Designing a nanobody against a deazaflavin-dependent oxidoreductase

A surface that mixes aromatic rings with charged side chains poses a double problem: a binder must cover the rings without stranding a charge away from water or a partner. The site studied here is of this kind, and spans helix, strand and loop on a nitroreductase family deazaflavin-dependent oxidoreductase from a Deltaproteobacteria bacterium. All structures and outcomes below are model predictions, and none is an experimental measurement.

Target sequence: MTLELDDRESLMRASYIRLTATGRKTGERRTVELSFAVKGNEILCLAGDGGKVQWYQNLLSDPKVSIRVGNISLRGRAVKRISHPKKLAREILALFREKYGAAYVRDWYQGTDRAPVRIKVLGRKLD

Starting nanobody (VHH): EVQLVESGGGLVQAGGSLRLSCVASGIDVELKAMAWYRQPPGNERDWVATIIGSGTKYADSVKGRFTVSRDNAKNTLYLQMNSLEPEDTATYYCWDYLGKIWGQGTLVTVSS

Modelled complex:
Amino acid sequence: MTLELDDRESLMRASYIRLTATGRKTGERRTVELSFAVKGNEILCLAGDGGKVQWYQNLLSDPKVSIRVGNISLRGRAVKRISHPKKLAREILALFREKYGAAYVRDWYQGTDRAPVRIKVLGRKLD
Amino acid sequence: EVQLVESGGGLVQAGGSLRLSCVASGIDVELKAMAWYRQPPGNERDWVATIIGSGTKYADSVKGRFTVSRDNAKNTLYLQMNSLEPEDTATYYCWDYLGKIWGQGTLVTVSS
């Protein structure tokens, strides 16, 4: 299933997602809180420390994720190979500038290497 | 309607401590990217600290002395300020990045 209209609107108003992935060393579920933008059927994020952060490395190992925002739970899959990562990272920063404002990008993201992350939404996670 | 109300400012001697509060209504601070800014007399607003989810980041000038936190049950953002210096004198504002809403500010004066 793809991202429905009501879910898109809720995501656009939210400041961060809770993304849960499988830990590459332990197999245990690990949750991180991330700034994000929505483009089409994808959720876009930036990984700090040039992609050395643990949550990003977990996605490289197992790209299946769940995403929670308020009452919305989604299944997703991280795209493993990105053809133009520096260009995509700049595009994600531009989307963050529009969503959060220039001050947020300056305050939170300036001065760090960032790796882009694309997460394709697969549908709602039913309980 | 969204409102942010800062409090806790006052006069304090250098080396002292204060805790500022920002009580929010109309939003849930747990779900927002929020910040503290300050405006020294006659100057522009300067960034102090940002909190989003469990993540925090600080301006170099306050790192190690100031701590941003929140109490979600009280819908309140805090700024704990320790080892205050005269250059910390400013009106302090809280800020909701996504909502683009400022509070009215609370004055902190640090005397030598």

Residues are numbered sequentially along each chain, not by an antibody scheme. Each step makes an edit to the baseline, the best binder so far, and is compared with it.

Step 1. K57R alters a CDR2 lysine that lies against target W108 and hydrogen-bonds to the backbone of D107, W108 and Q110. Predicted binding is essentially unchanged, and the baseline stays. Arginine keeps the W108 contact without the hydrogen bonds, suggesting that these contribute little.

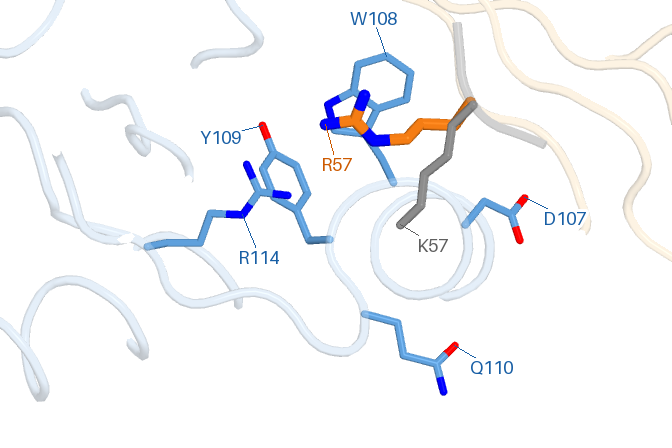
K57R beside target D107, W108 and Q110, with the old side chain gray, the new one orange and target residues blue. Only one of the repeated predictions is pictured each time, with dashes for its possible hydrogen bonds; the text goes by what most predictions agree on, which may be fewer bonds.

Step 2. Y97D replaces a CDR3 tyrosine that rests on target A103 and Y104 and hydrogen-bonds to D107. The result is a large predicted loss, with no reliable placement of the binder. Aspartate probably fails to cover this helical surface, and may be repelled by D107.

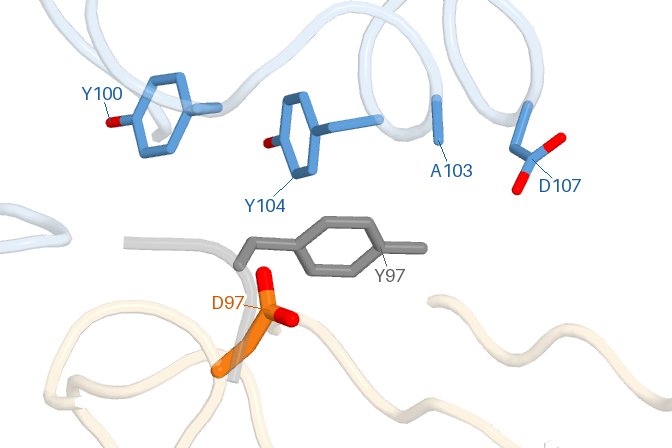
Y97D with target A103, Y104 and D107.

Step 3. Y97V exchanges the same ring, with its contacts to target A103, Y104 and D107, for a small branched group. The variant is predicted to bind more weakly. Valine touches target Y100 instead, and binder Y37 loses its hydrogen bonds to target R106 and D107. Hydrophobicity without the ring's breadth seems insufficient.

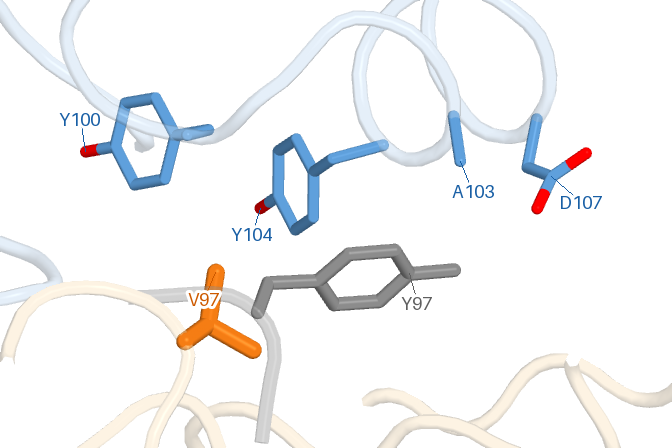
Y97V with target Y100, A103, Y104 and D107.

Step 4. S54R lengthens a CDR2 serine whose backbone and side chain both hydrogen-bond to target E33. The prediction is a tie, so serine stays. Arginine retains the backbone bond and forms a salt bridge with E33, perhaps merely trading one polar interaction for another of similar worth.

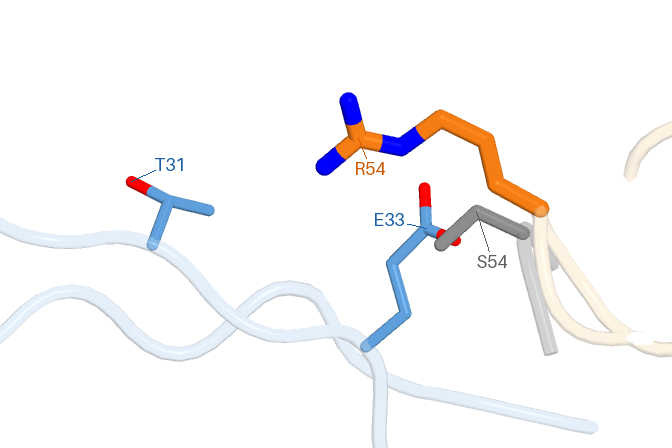
S54R with target T31 and E33.

Step 5. G53D adds an acid to CDR2, where glycine only grazes target Y16 and E33. A predicted loss follows. Aspartate makes little contact, and the binder shifts: its E30 releases target Y16 and R18, and its A33 releases S15. Crowding is a plausible cause, compounded by the negative charge of target E33.

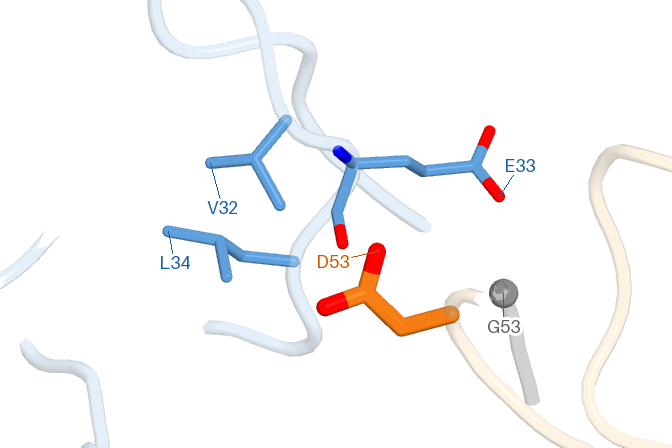
G53D near target V32 and E33, with the old binder laid onto the new pose.

Step 6. L98V shortens a CDR3 leucine that leans on target R13 and K99. This brings a predicted gain and becomes the baseline. Valine keeps those contacts and adds target S15 and Y100; binder L31 reaches target G70, and binder K100 bonds to the backbone of target K99. The compact side chain may allow closer seating, outweighing the loss of binder Y37's hydrogen bonds and binder A33's contact with target Y104.

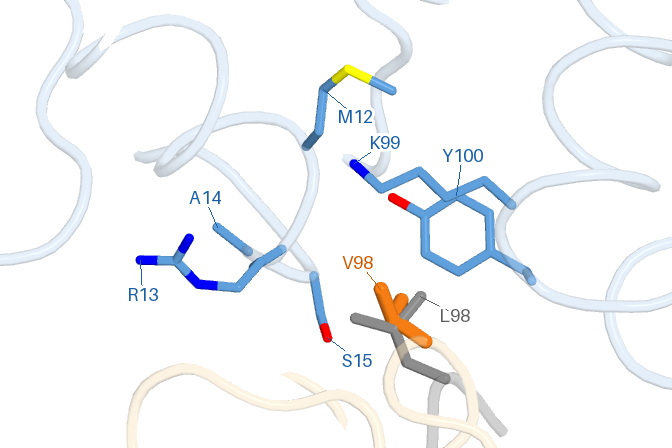
L98V among target R13, S15, K99 and Y100.

Step 7. K57R is tried on the new baseline, where lysine contacts target W108 and hydrogen-bonds to the D107 backbone. Predicted binding holds level, and lysine remains. Arginine reproduces both interactions, so either long, basic side chain appears to serve.

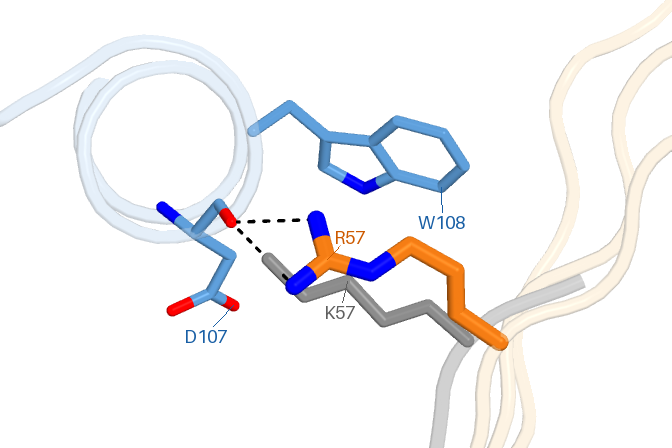
K57R with target D107 and W108.

Step 8. I52Y enlarges a CDR2 isoleucine nestled among target S15, Y16 and W108. The variant is predicted to bind much more weakly, and no dependable pose emerges. A rigid ring is probably too large for the space that isoleucine fills.

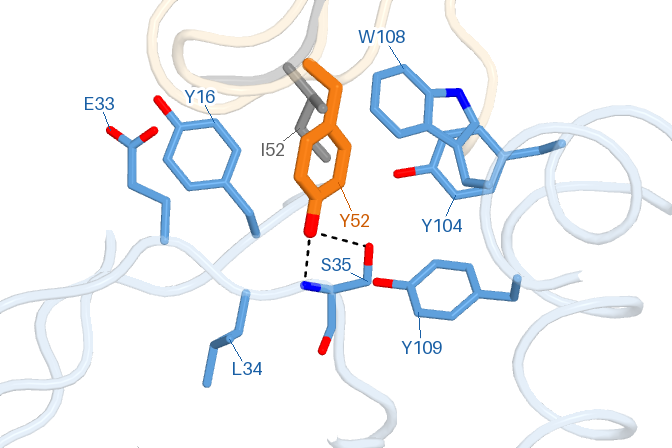
I52Y with target Y16, Y104 and W108.

Step 9. K32V removes a CDR1 lysine that hydrogen-bonds to the backbone of target R13. The design is predicted to bind more tightly, and the edit joins L98V in the baseline. Valine only brushes target R13 and S15, but binder D96 now forms a salt bridge with R13. Removing a nearby positive charge likely frees the arginine to make this pairing.

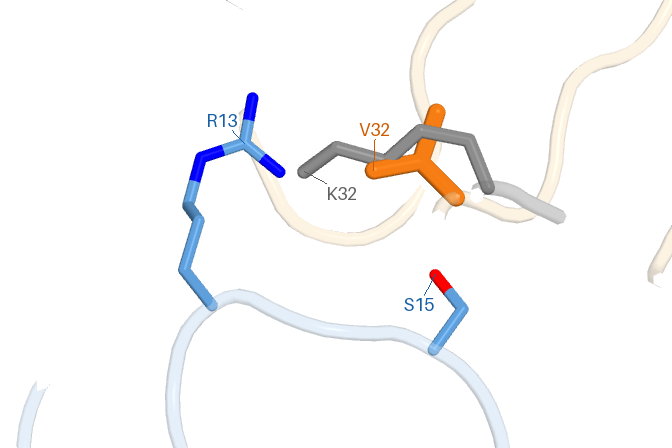
K32V with target R13 and S15.

Step 10. G99Y places a ring on a CDR3 glycine that scarcely meets target R13. The predicted loss is large. Tyrosine adds no real contact, while the D96 salt bridge breaks and binder V98 leaves target K99 and Y100. The loop may need glycine's small size or flexibility to position its neighbours.

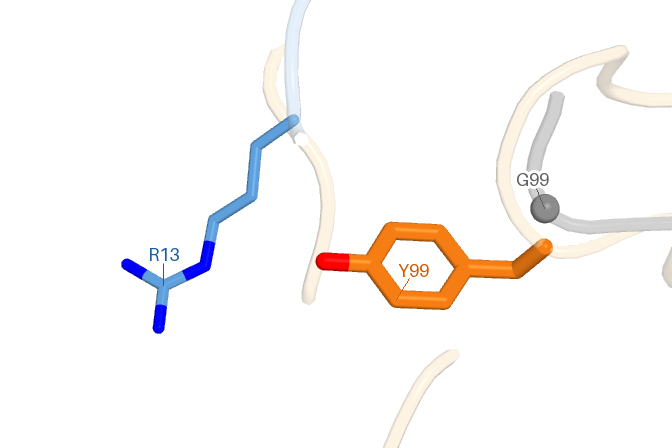
G99Y near target R13.

Step 11. Y97M substitutes a flexible chain for the CDR3 ring, which in this baseline lies on target Y104. Predicted binding weakens sharply, although methionine touches both target Y100 and Y104. The contacts alone do not explain this; a flat aromatic face may matter more than reach.

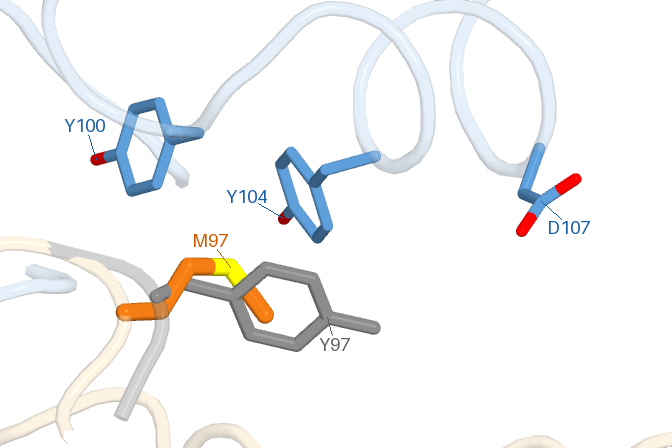
Y97M with target Y100, Y104 and D107.

Step 12. G55N adds an amide to a CDR2 glycine at the fringe of target E33 and W108. There is no appreciable predicted change, and glycine is kept. Asparagine stays just as peripheral, presumably pointing into solvent.

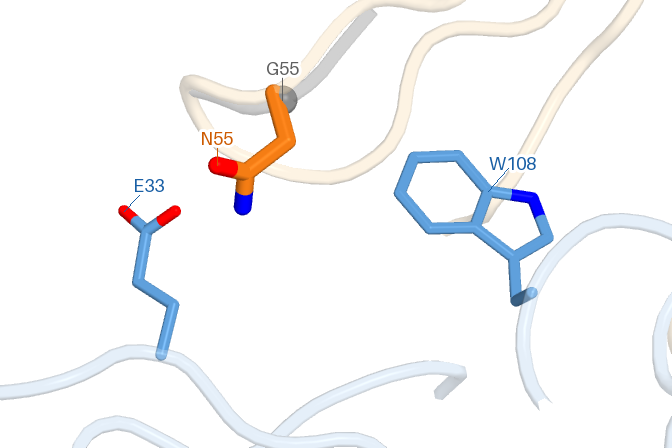
G55N near target E33 and W108.

Step 13. D96G deletes the CDR3 carboxylate paired with target R13. A large predicted loss results, and the binder cannot be placed with confidence. This supports a role for the salt bridge, although glycine could also loosen the loop.

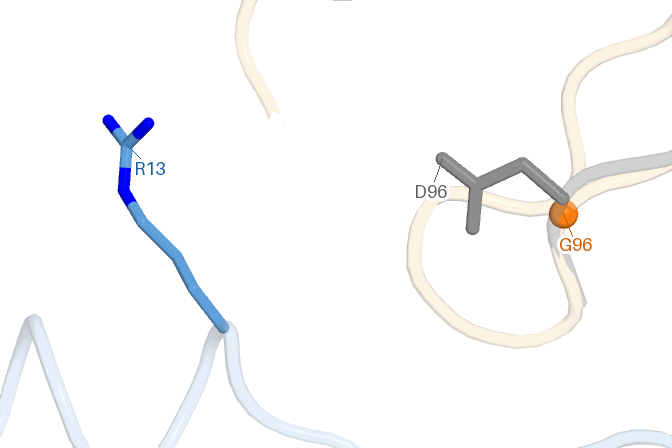
D96G with target R13.

Step 14. K100S shortens the CDR3 lysine that hydrogen-bonds to the backbone of target K99. The edit gives a predicted loss. Serine holds no lasting contact with the target, probably because it cannot span the gap.

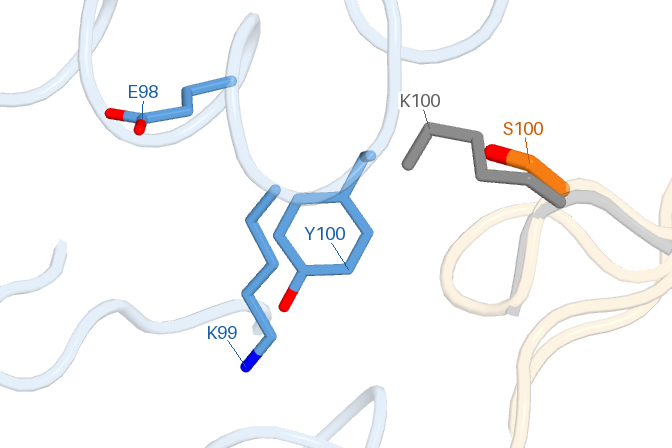
K100S with target E98, K99 and Y100.

Step 15. G53P rigidifies CDR2 at the glycine that skims target Y16 and E33. This design is predicted to bind far more weakly. Proline presses on both residues, but binder E30 and L31 lose their backbone bonds to target Y16 and S15, and E30 approaches the like charge of target E33. The added bulk apparently displaces CDR1.

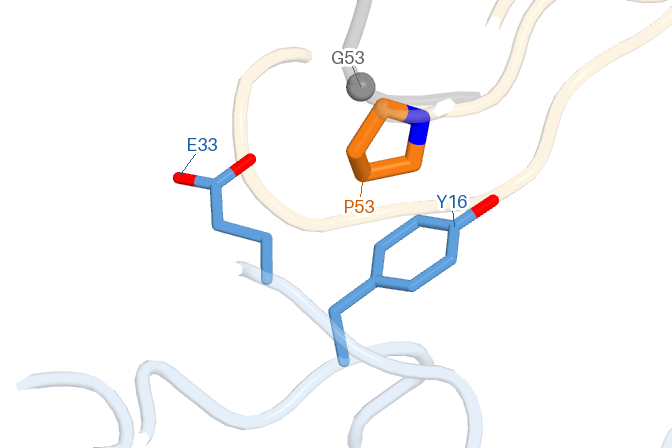
G53P with target Y16 and E33, the old binder laid onto the new pose.

Step 16. Y97R puts a cation in place of the CDR3 ring lying on target Y104. The predicted loss is severe, and no credible pose is found. Even with target D107 nearby, arginine seems unable to substitute for aromatic packing.

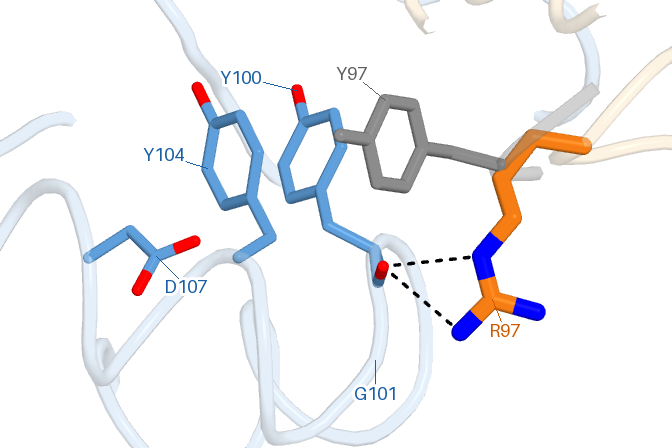
Y97R with target Y100, Y104 and D107.

Step 17. E30Y changes a CDR1 glutamate that hydrogen-bonds through its backbone to target Y16. Predicted binding is about the same, leaving glutamate in place. Tyrosine preserves the bond, which may explain why the side chain matters little.

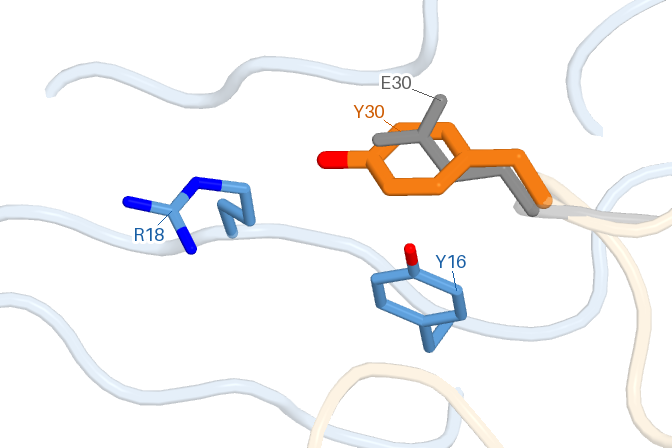
E30Y with target Y16 and R18.

Step 18. G53L introduces a hydrophobic side chain at the CDR2 glycine bordering target Y16 and E33. The outcome is a large predicted loss, without a trustworthy pose. Together with the aspartate and proline variants, this suggests a position with little room, or a backbone shape that needs glycine.

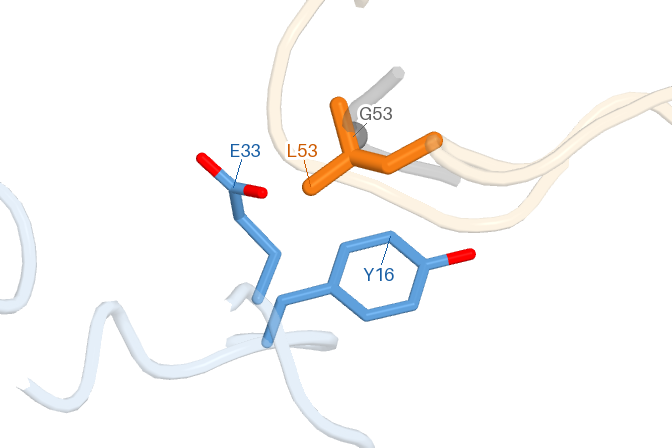
G53L with target Y16 and E33.

The best design overall carries K32V+L98V. It is predicted to bind much more tightly than the starting nanobody, although confidence in its modelled interface is only moderate.

Final sequence: EVQLVESGGGLVQAGGSLRLSCVASGIDVELVAMAWYRQPPGNERDWVATIIGSGTKYADSVKGRFTVSRDNAKNTLYLQMNSLEPEDTATYYCWDYVGKIWGQGTLVTVSS

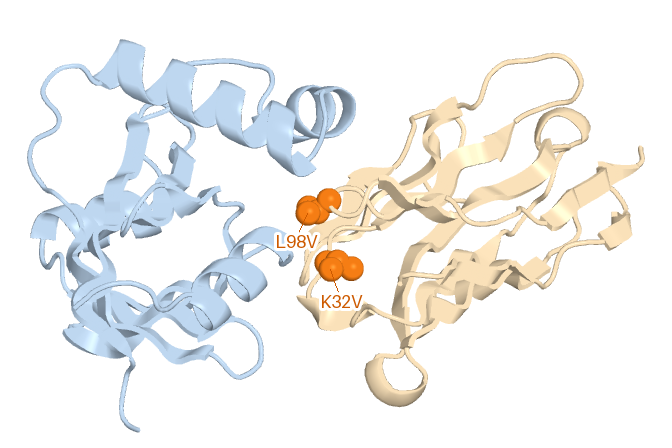
The final complex, with the target pale blue, the binder pale orange and the side chains that differ from the start as orange spheres.

The predictions favor a binder that fits this target's aromatic residues closely: tyrosine at binder position 97 against target Y104, isoleucine at 52 among target Y16, Y104 and W108, and a compact valine at 98 against target R13, K99 and Y100. Around these, they favor an acid at binder 96 to pair with target R13, an uncharged residue such as valine at 32, and a long lysine at 100 to reach the target K99 backbone. Backbone hydrogen bonds from CDR1 to target S15 and Y16, and from binder 54 to target E33, complete the modelled interface.

Binder positions 30, 54, 55 and 57 tolerate the substitutions tried, without predicted benefit. The changes to avoid are a non-aromatic residue at 97, a bulky ring at 52 or 99, removal of the side chain at 96, a short residue at 100, and replacement of the glycine at 53. An added contact is a poor guide on this surface, especially when it comes at the expense of those its neighbours already make.